# Minibinder design against PTS sugar transporter subunit IIA

The target is PTS sugar transporter subunit IIA from Tatumella, possibly a single domain of the protein.

Target sequence: MLSDYLNNDRIRVCDRLDNWQQAIELAGEPLLREGVISRRYIEEIIAEHRRTGPYYVLAPGVAMPHSRPENGSHGIGLSLLVVKDGVAFGSDGNDPVRLIFLLAAKDADSHISLISSLAELLDDEDNIAQLASGDPDVLHSLIRRY

Starting binder: MTLEEAQEEFIELLREARRRKGKSVRILYKILKSFFKQYIKGAEDEDEDEEEEEYKVKFLEEMIELLRRFMRR

Structure prediction before any mutation:
């Protein structure tokens, strides 16, 4: 269940951001504050993006930043940052990104369950559009269903 | 199963999923391809110890099973 991972402290909504690096840093803050990830985990996502491009942009408007557990993931976690105006990540055909799901995982079993739930949520473009609205009631309702 | 065998099976399954027209596989395909690239291919090192290789095999086996379940829908 996505609601086991996305509580109110891990969901943030803003109108606009300057760039993709700022978006990654902001998306990681809830998990960093809780100690689920280290600062290095965020830094490694940014570094890999610079080297190889936005490997984690999944679909139009949707990104799932992540790195290897040894780069500083201490447990399983998921955060959602909604940027209503969208942010350019430099992706081919998927910009602007409005939904940033930052993922931390440490073991395969928990990792796979979270991926499955996220895939089901995002497989419906109506869900993507509704989440991108940033409406707290909509966010809660959709997240609870998956 | 060996790491090489798991990788080959996963790559073949990814190719099949890419050809799949059902939308329920589309996002999962993208997520799993990204993890494979980052965790399996990006971490490739001939000096890997047995524990690290065992983790990669387990991870691949789980990804294969998940992808097969979605493709059966």
């Amino acid at each position: 269940m996505l609601s086991d991972y996305l509580n109110n402290d891990r969901i943030r909504v803003c109108d606009r951001l300057d760039n993709w690096q700022q978006a990654i840093e902001l998306a990681g803050e809830p998990l960093l504050r809780e100690g689920v990830i280290s600062r290095r985990y965020i830094e490694e996502i940014i570094a890999e993006h610079r080297r190889t491009g936005p490997y984690y942009v999944l679909a139009p408007g949707v990104a799932m930043p992540h790195s290897r557990p040894e780069n500083g993931s201490h447990g399983i976690g998921l955060s959602l940052l909604v940027v209503k105006d969208g942010v350019a990540f430099g992706s081919d055909g998927n910009d602007p990104v409005r939904l940033i799901f930052l993922l931390a995982a440490k073991d395969a079993d928990s990792h796979i369950s979270l991926i499955s739930s996220l895939a089901e949520l995002l497989d419906d473009e109506d869900n993507i559009a509704q989440l991108a609205s940033g409406d707290p009631d909509v966010l809660h309702s959709l997240i609870r269903r998956y | 199963m060996t790491l090489e065998e798991a990788q080959e099976e996963f790559i073949e399954l990814l190719r099949e999923a890419r050809r799949r027209k059902g939308k329920s596989v589309r996002i999962l395909y993208k997520i799993l391809k990204s993890f494979f690239k980052q965790y399996i291919k990006g971490a490739e090192d001939e000096d890997e110890d047995e524990e690290e290789e065992e983790y990669k095999v387990k991870f691949l086996e789980e990804m294969i099973e998940l992808l097969r379940r979605f493709m059966r829908r």

All structures and outcomes here are computed predictions, and none has been confirmed by experiment.

Variant 1. Bottom line on Gln38Glu: predicted binding is unaffected, and the starting design remains the incumbent. In binder helix 2, the glutamine rests against target Tyr55. The glutamate leans toward target Ser67 and Arg68 instead, but also lies near the like-charged Glu48, so gains and costs may cancel.

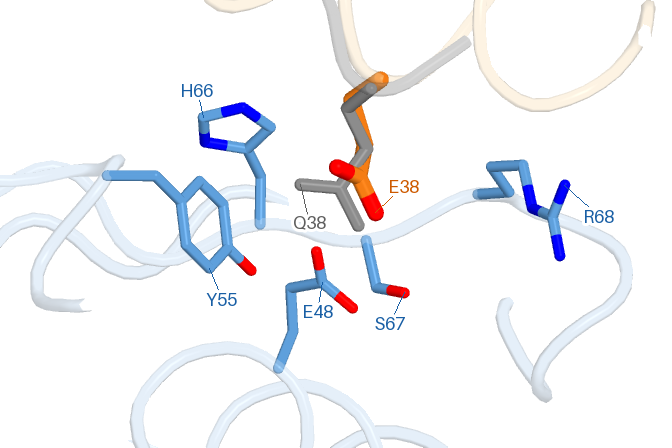
Gln38Glu near target Glu48, Tyr55, Ser67 and Arg68, with the old side chain in gray, the new one in orange and target residues in blue. These views use one predicted model apiece and draw its polar contacts as dashes; a bond that most other predictions lack is treated as absent in the text.

Variant 2. For the Ile31Arg variant, the predicted strength of binding shrinks sharply, and the mutation is dropped. Ile31, in helix 2, sits among target Leu58, Met64, Ile115 and Ala119. With arginine there, the complex cannot be modelled reliably, probably because this greasy pocket cannot accommodate a long, charged side chain.

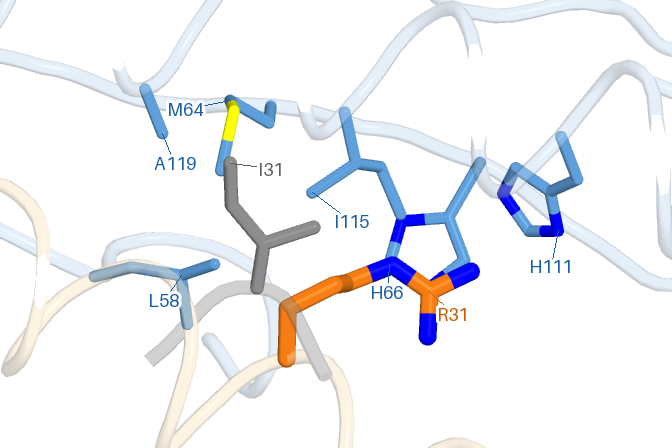
Ile31Arg with target Leu58, Met64, Ile115 and Ala119.

Variant 3. Carrying Ser24Gly, the binder is predicted to bind like the incumbent, which stays. This helix 2 position hydrogen-bonds to target Asp123 through its backbone, and glycine does the same. The serine hydroxyl therefore appears dispensable.

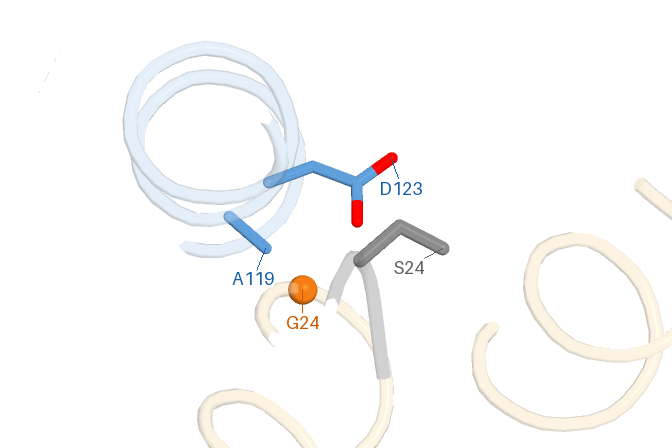
Ser24Gly beside target Ala119 and Asp123, with the old binder superimposed on the new pose.

Variant 4. Bottom line on Lys30Arg: no real change in computed binding, so Lys30 is retained. Both side chains reach from helix 2 to lie against target Leu58 and hydrogen-bond to its backbone. Either long, basic residue seems able to do this job.

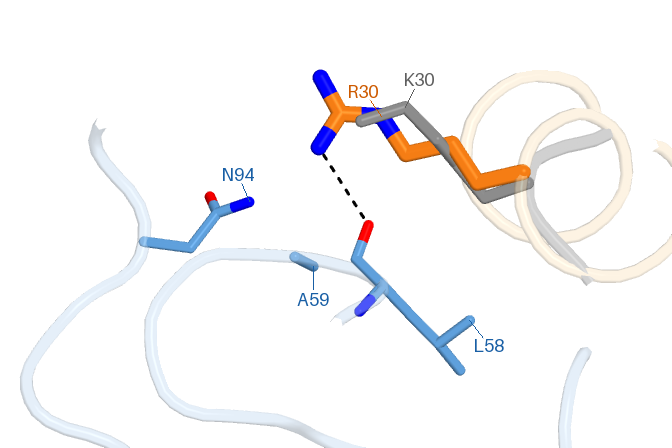
Lys30Arg with target Leu58, Ala59 and Asn94.

Variant 5. For the Ala43Pro variant, the expected strength of binding persists, and the incumbent stands. Ala43 in helix 2 touches target Arg68, whereas proline only grazes it. Binder Gln38 gains a backbone hydrogen bond with the same arginine, which may compensate.

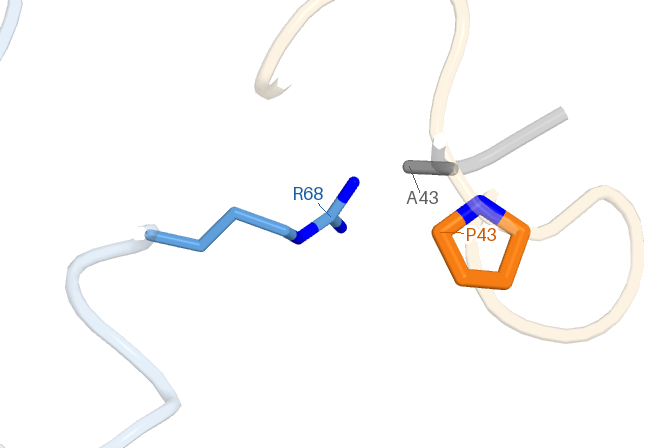
Ala43Pro next to target Arg68.

Variant 6. Carrying Arg26Lys, the binder is expected to match the incumbent, and the mutation is not kept. Neither residue at this helix 2 position holds a lasting contact with the target in these models. The swap also preserves the charge, so little effect is unsurprising.

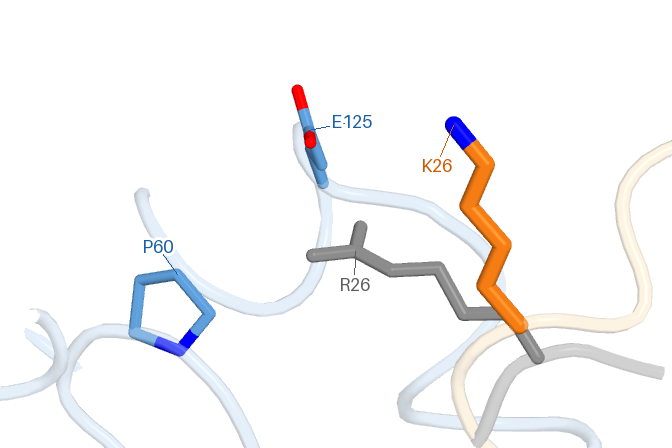
Arg26Lys with target Pro60 and Glu125.

Variant 7. Bottom line on Tyr39Gln: improved predicted binding, making this the new incumbent. The helix 2 tyrosine lies against target Ser67, Arg68, Pro69 and His111 and hydrogen-bonds to the Ser67 backbone. Glutamine keeps that bond and the Arg68 contact with less bulk. In helix 3, binder Tyr55 now reaches target Ala108 and binder Phe59 reaches target Ile112, although some helix 2 contacts with target Asp123 and His66 fade. Removing the ring may let the binder seat better.

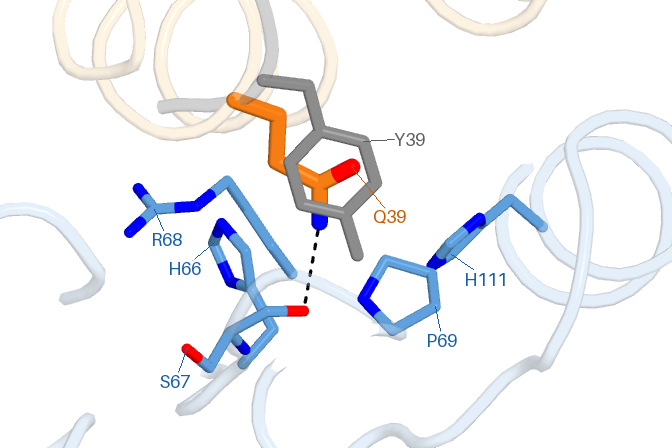
Tyr39Gln with target Ser67, Arg68, Pro69 and His111.

Variant 8. For the Phe59Glu variant, the predicted strength of binding grows, and it becomes the incumbent. From helix 3, the phenylalanine covers target Ala108, His111, Ile112 and Ile115. Glutamate retains only Ala108 of these but forms a salt bridge with target Arg68, while binder Lys41 pairs with target Glu48. Charge pairing here plausibly outweighs the lost hydrophobic contact.

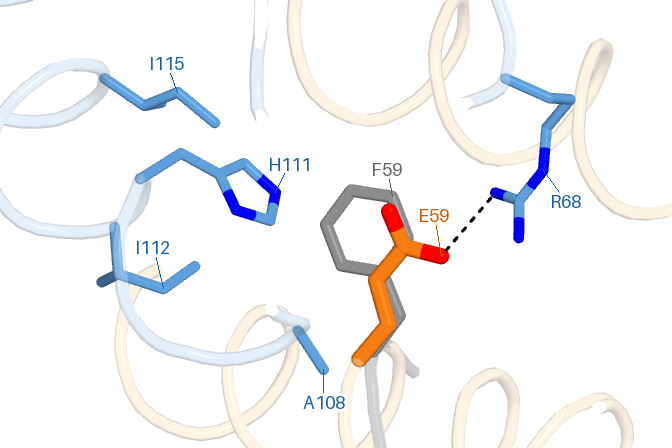
Phe59Glu with target Arg68, Ala108, His111, Ile112 and Ile115.

Variant 9. Carrying Ile31Leu, the binder is predicted to bind far worse than the incumbent, so Ile31 stays. Leucine still meets target Leu58, Met64 and Ile115 but misses Ala119. Binder Ile27 and Leu28 also lose target Ala119, and binder Phe35 loses target Met64. With these neighbors, the different branching seems to unsettle the hydrophobic core of the interface.

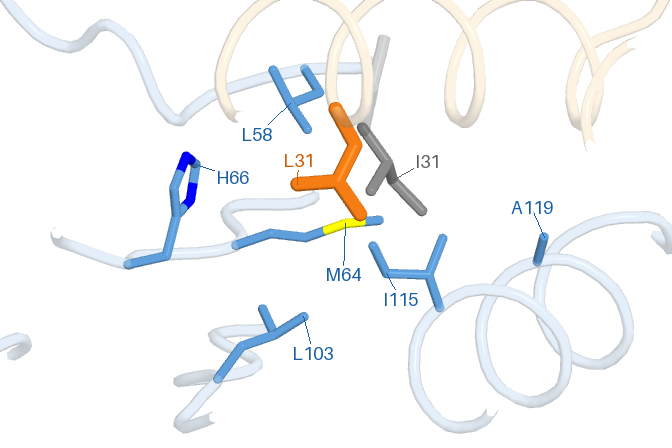
Ile31Leu among target Leu58, Met64, Ile115 and Ala119.

Variant 10. Bottom line on Tyr55Phe: modelled binding is essentially unchanged, as is the incumbent. Either ring at this binder helix 3 position rests on target Pro69, Asp107 and Ala108, suggesting that the hydroxyl adds little.

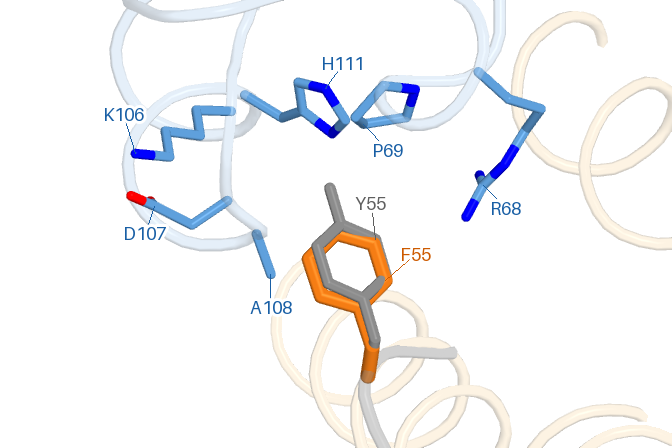
Binder Tyr55Phe with target Pro69, Asp107 and Ala108.

Variant 11. For the Gly42Glu variant, the computed strength of binding shrinks, and the mutation is discarded. The helix 2 glycine has no stable target contact. Glutamate reaches target Arg68 but brings its charge close to target Glu70, and binder Lys58 and Glu62 lose touch with target Asp109. Repulsion and a shift in seating could both contribute.

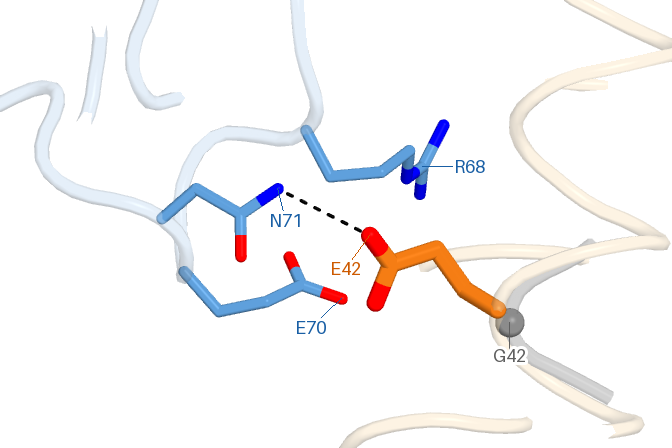
Gly42Glu with target Arg68, Glu70 and Asn71.

Variant 12. Carrying Tyr55His, Leu66Phe, Arg69Tyr and Phe70Tyr, the binder is expected to fall far below the incumbent, and all are dropped. Each lies in helix 3. His55 gives up the tyrosine's contacts with target Pro69, Asp107 and Ala108. Phe66 keeps target Ile112 and Ser116 but loses Ile115, and Tyr69 loses the arginine's faint contact with Ser116. Tyr70 leaves target Ser116, Ala119 and Glu120 and merely brushes Asp123. The helix appears to lose much of its grip, but no single mutation can be blamed.

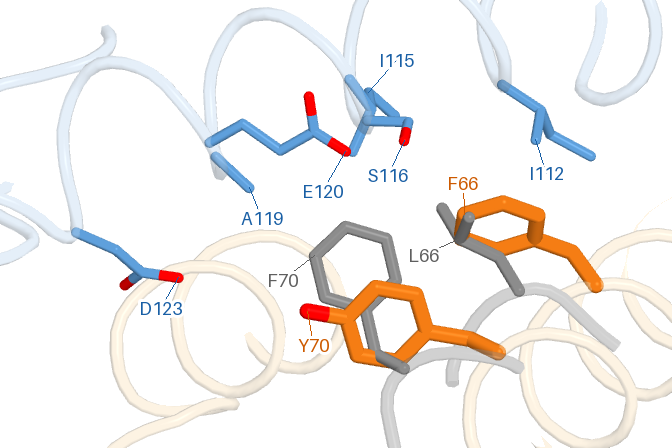
Leu66Phe and Phe70Tyr with target Ile112, Ile115, Ser116, Ala119, Glu120 and Asp123.

Variant 13. Bottom line on Gln39Phe: much poorer predicted binding, so Gln39 remains. The ring adds target His66 and Ser67 to the glutamine's contact with Arg68. However, binder Gln38 loses that arginine, and binder Lys41 loses its salt bridge to target Glu48. Since tyrosine also fares worse than glutamine, an aromatic ring here probably displaces more useful interactions.

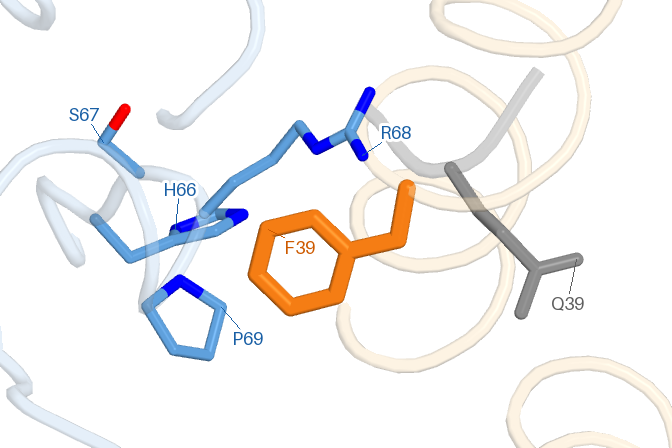
Gln39Phe with target His66, Ser67, Arg68 and Pro69.

Variant 14. For the variant combining Arg20Ser, Lys23Gln, Phe35Leu and Glu59Phe, the predicted strength of binding falls, and the incumbent holds. Loop position 20 stays clear of the target. In helix 2, Gln23 gains a hydrogen bond to the backbone of target Asp123, while Leu35 keeps target Met64, His66 and Ile115 but loses His111. Phe59 trades the salt bridge to target Arg68 for contact with His111. That reverses the gain of variant 8 and is a likely contributor, though the other mutations may share responsibility.

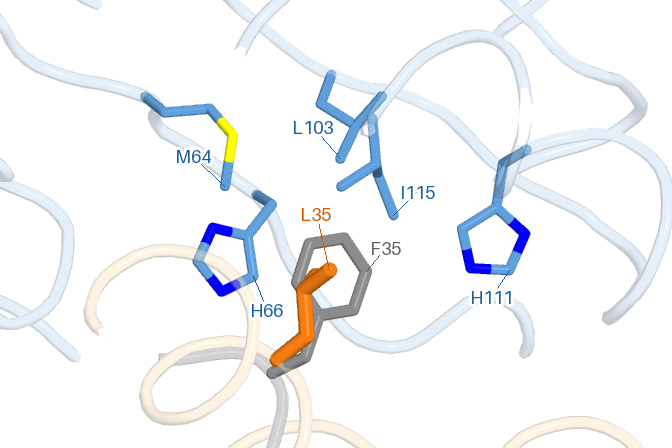
Phe35Leu with target Met64, His66, His111 and Ile115.

Variant 15. Carrying Lys23Gln, Ser24Ala, Ile31Leu and Gln38Met, the binder is predicted to bind better than the incumbent and replaces it. All lie in helix 2. Lys23 and Ser24 only skim target Asp123, whereas Gln23 rests against it and hydrogen-bonds to the Leu122 backbone. Ala24 nestles against target Ala119 and Asp123, with a backbone hydrogen bond to the latter. Leu31 keeps target Leu58 and Ile115 and exchanges Met64 and Ala119 for His66 and Leu103. Met38 adds target Ser67 to the glutamine's contacts with Tyr55, His66 and Arg68. Ile31Leu alone is very costly in variant 9, so its effect evidently depends on its companions, and the credit belongs to the set.

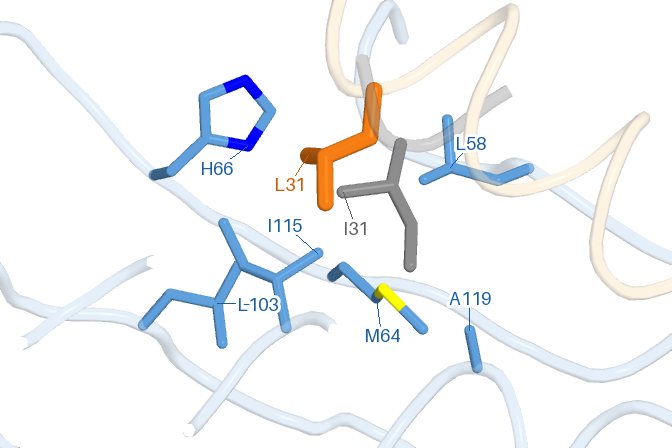
Ile31Leu with target Leu58, Met64, His66, Leu103, Ile115 and Ala119.

Variant 16. Bottom line on Gln23Leu, Lys30Arg, Leu66Ile and Arg73Met: predicted binding holds level, and none is adopted. Leu23 still touches target Asp123 but cannot make the hydrogen bond to Leu122. Arg30 bonds to the backbone of target Val57 as well as Leu58. Ile66 keeps the leucine's contacts with target Ile112, Ile115 and Ser116, and Met73, at the binder's C terminus, forfeits the salt bridge to target Glu120. These effects may be individually small or may offset each other.

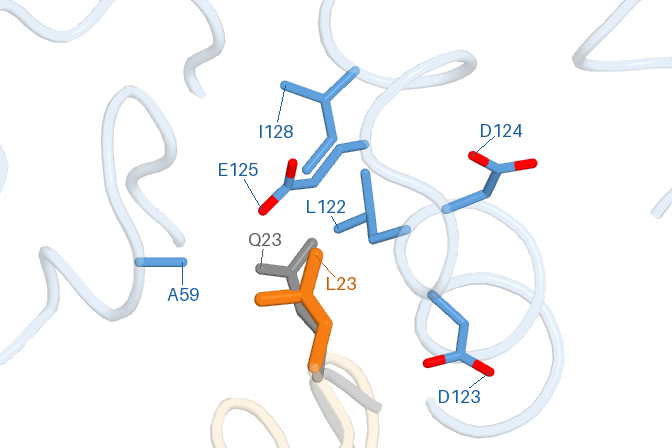
Gln23Leu with target Ala59, Leu122 and Asp123.

Variant 17. For the Ala24Phe variant, the expected strength of binding drops steeply, so Ala24 is kept. Alanine fits closely against target Ala119 and Asp123, and with phenylalanine no dependable binding mode emerges. Glycine, serine and alanine are all accommodated here, which points to a lack of room for the ring.

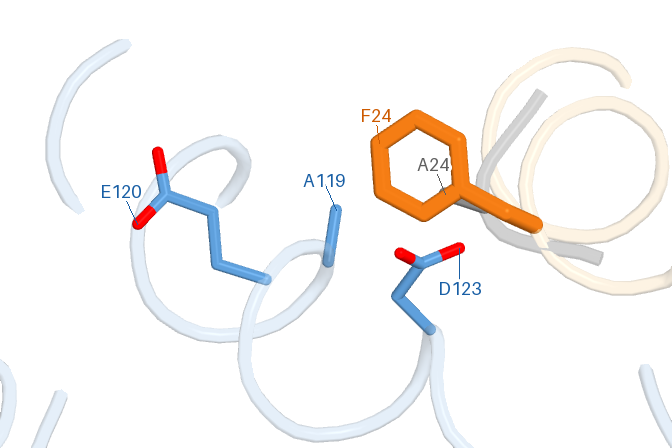
Ala24Phe with target Ala119, Glu120 and Asp123.

Variant 18. Carrying Leu31Asn, the binder is predicted to bind far worse than the incumbent, and the mutation is rejected. Asparagine keeps target Leu58 and Ile115 and hydrogen-bonds to His111, but loses His66 and Leu103. Binder Phe35 also comes away from target His66 and Ile115. The new bond apparently cannot pay for placing a polar amide in a hydrophobic pocket.

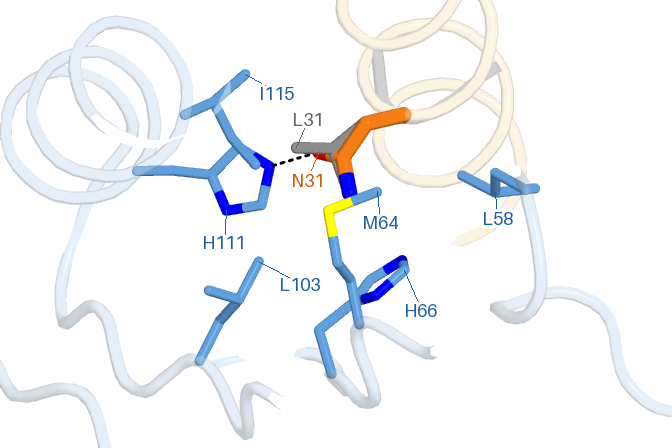
Leu31Asn with target Leu58, His66, Leu103, His111 and Ile115.

The best design overall is variant 15, which carries Lys23Gln, Ser24Ala, Ile31Leu, Gln38Met, Tyr39Gln and Phe59Glu. It is predicted to bind far better than the starting design, with a confidently modelled interface.

Final binder: MTLEEAQEEFIELLREARRRKGQAVRILYKLLKSFFKMQIKGAEDEDEDEEEEEYKVKELEEMIELLRRFMRR

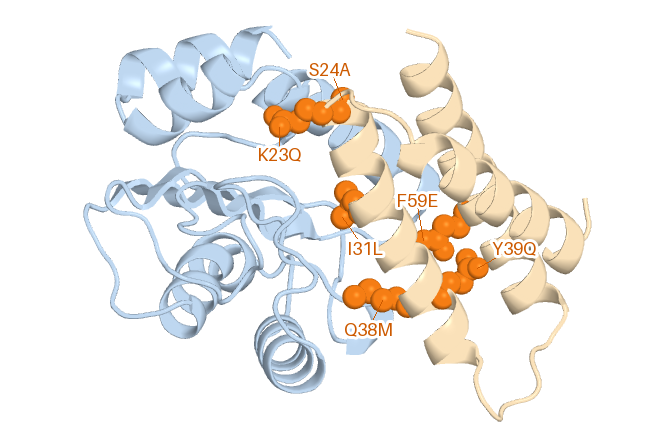
The final complex, with the target in pale blue, the binder in pale orange and the side chains that differ from the start as orange spheres.

The predictions favor a binder that lays hydrophobic side chains from helix 2 across target Leu58, Met64, His66, Leu103, Ile115, Ala119 and Leu122. Binder Ile27, Leu28, Leu31 and Phe35 do this work. Position 31 is especially sensitive: it needs an aliphatic residue, and the choice between isoleucine and leucine depends on the rest of the helix. Helix 3 supplies a second strip, with Leu66 and Phe70 covering target Ile112, Ile115, Ser116 and Ala119.

Around this core, the models favor a small residue at binder position 24, lysine or arginine at 30 to bond with the target Leu58 backbone, glutamine at 39 and glutamate at 59. The last two may help partly by removing bulk, since the final model retains neither a steady Gln39 contact nor the Glu59 salt bridge. Gln23 and Met38 are supported only as part of a set. Binder Lys41, Lys58 and Arg73 pair with target Glu48, Asp109 and Glu120 respectively, though their individual value is untested.

The predictions argue against arginine or asparagine at binder position 31, aromatic rings at 24, 39 or 59, and glutamate at 42, close to target Glu70.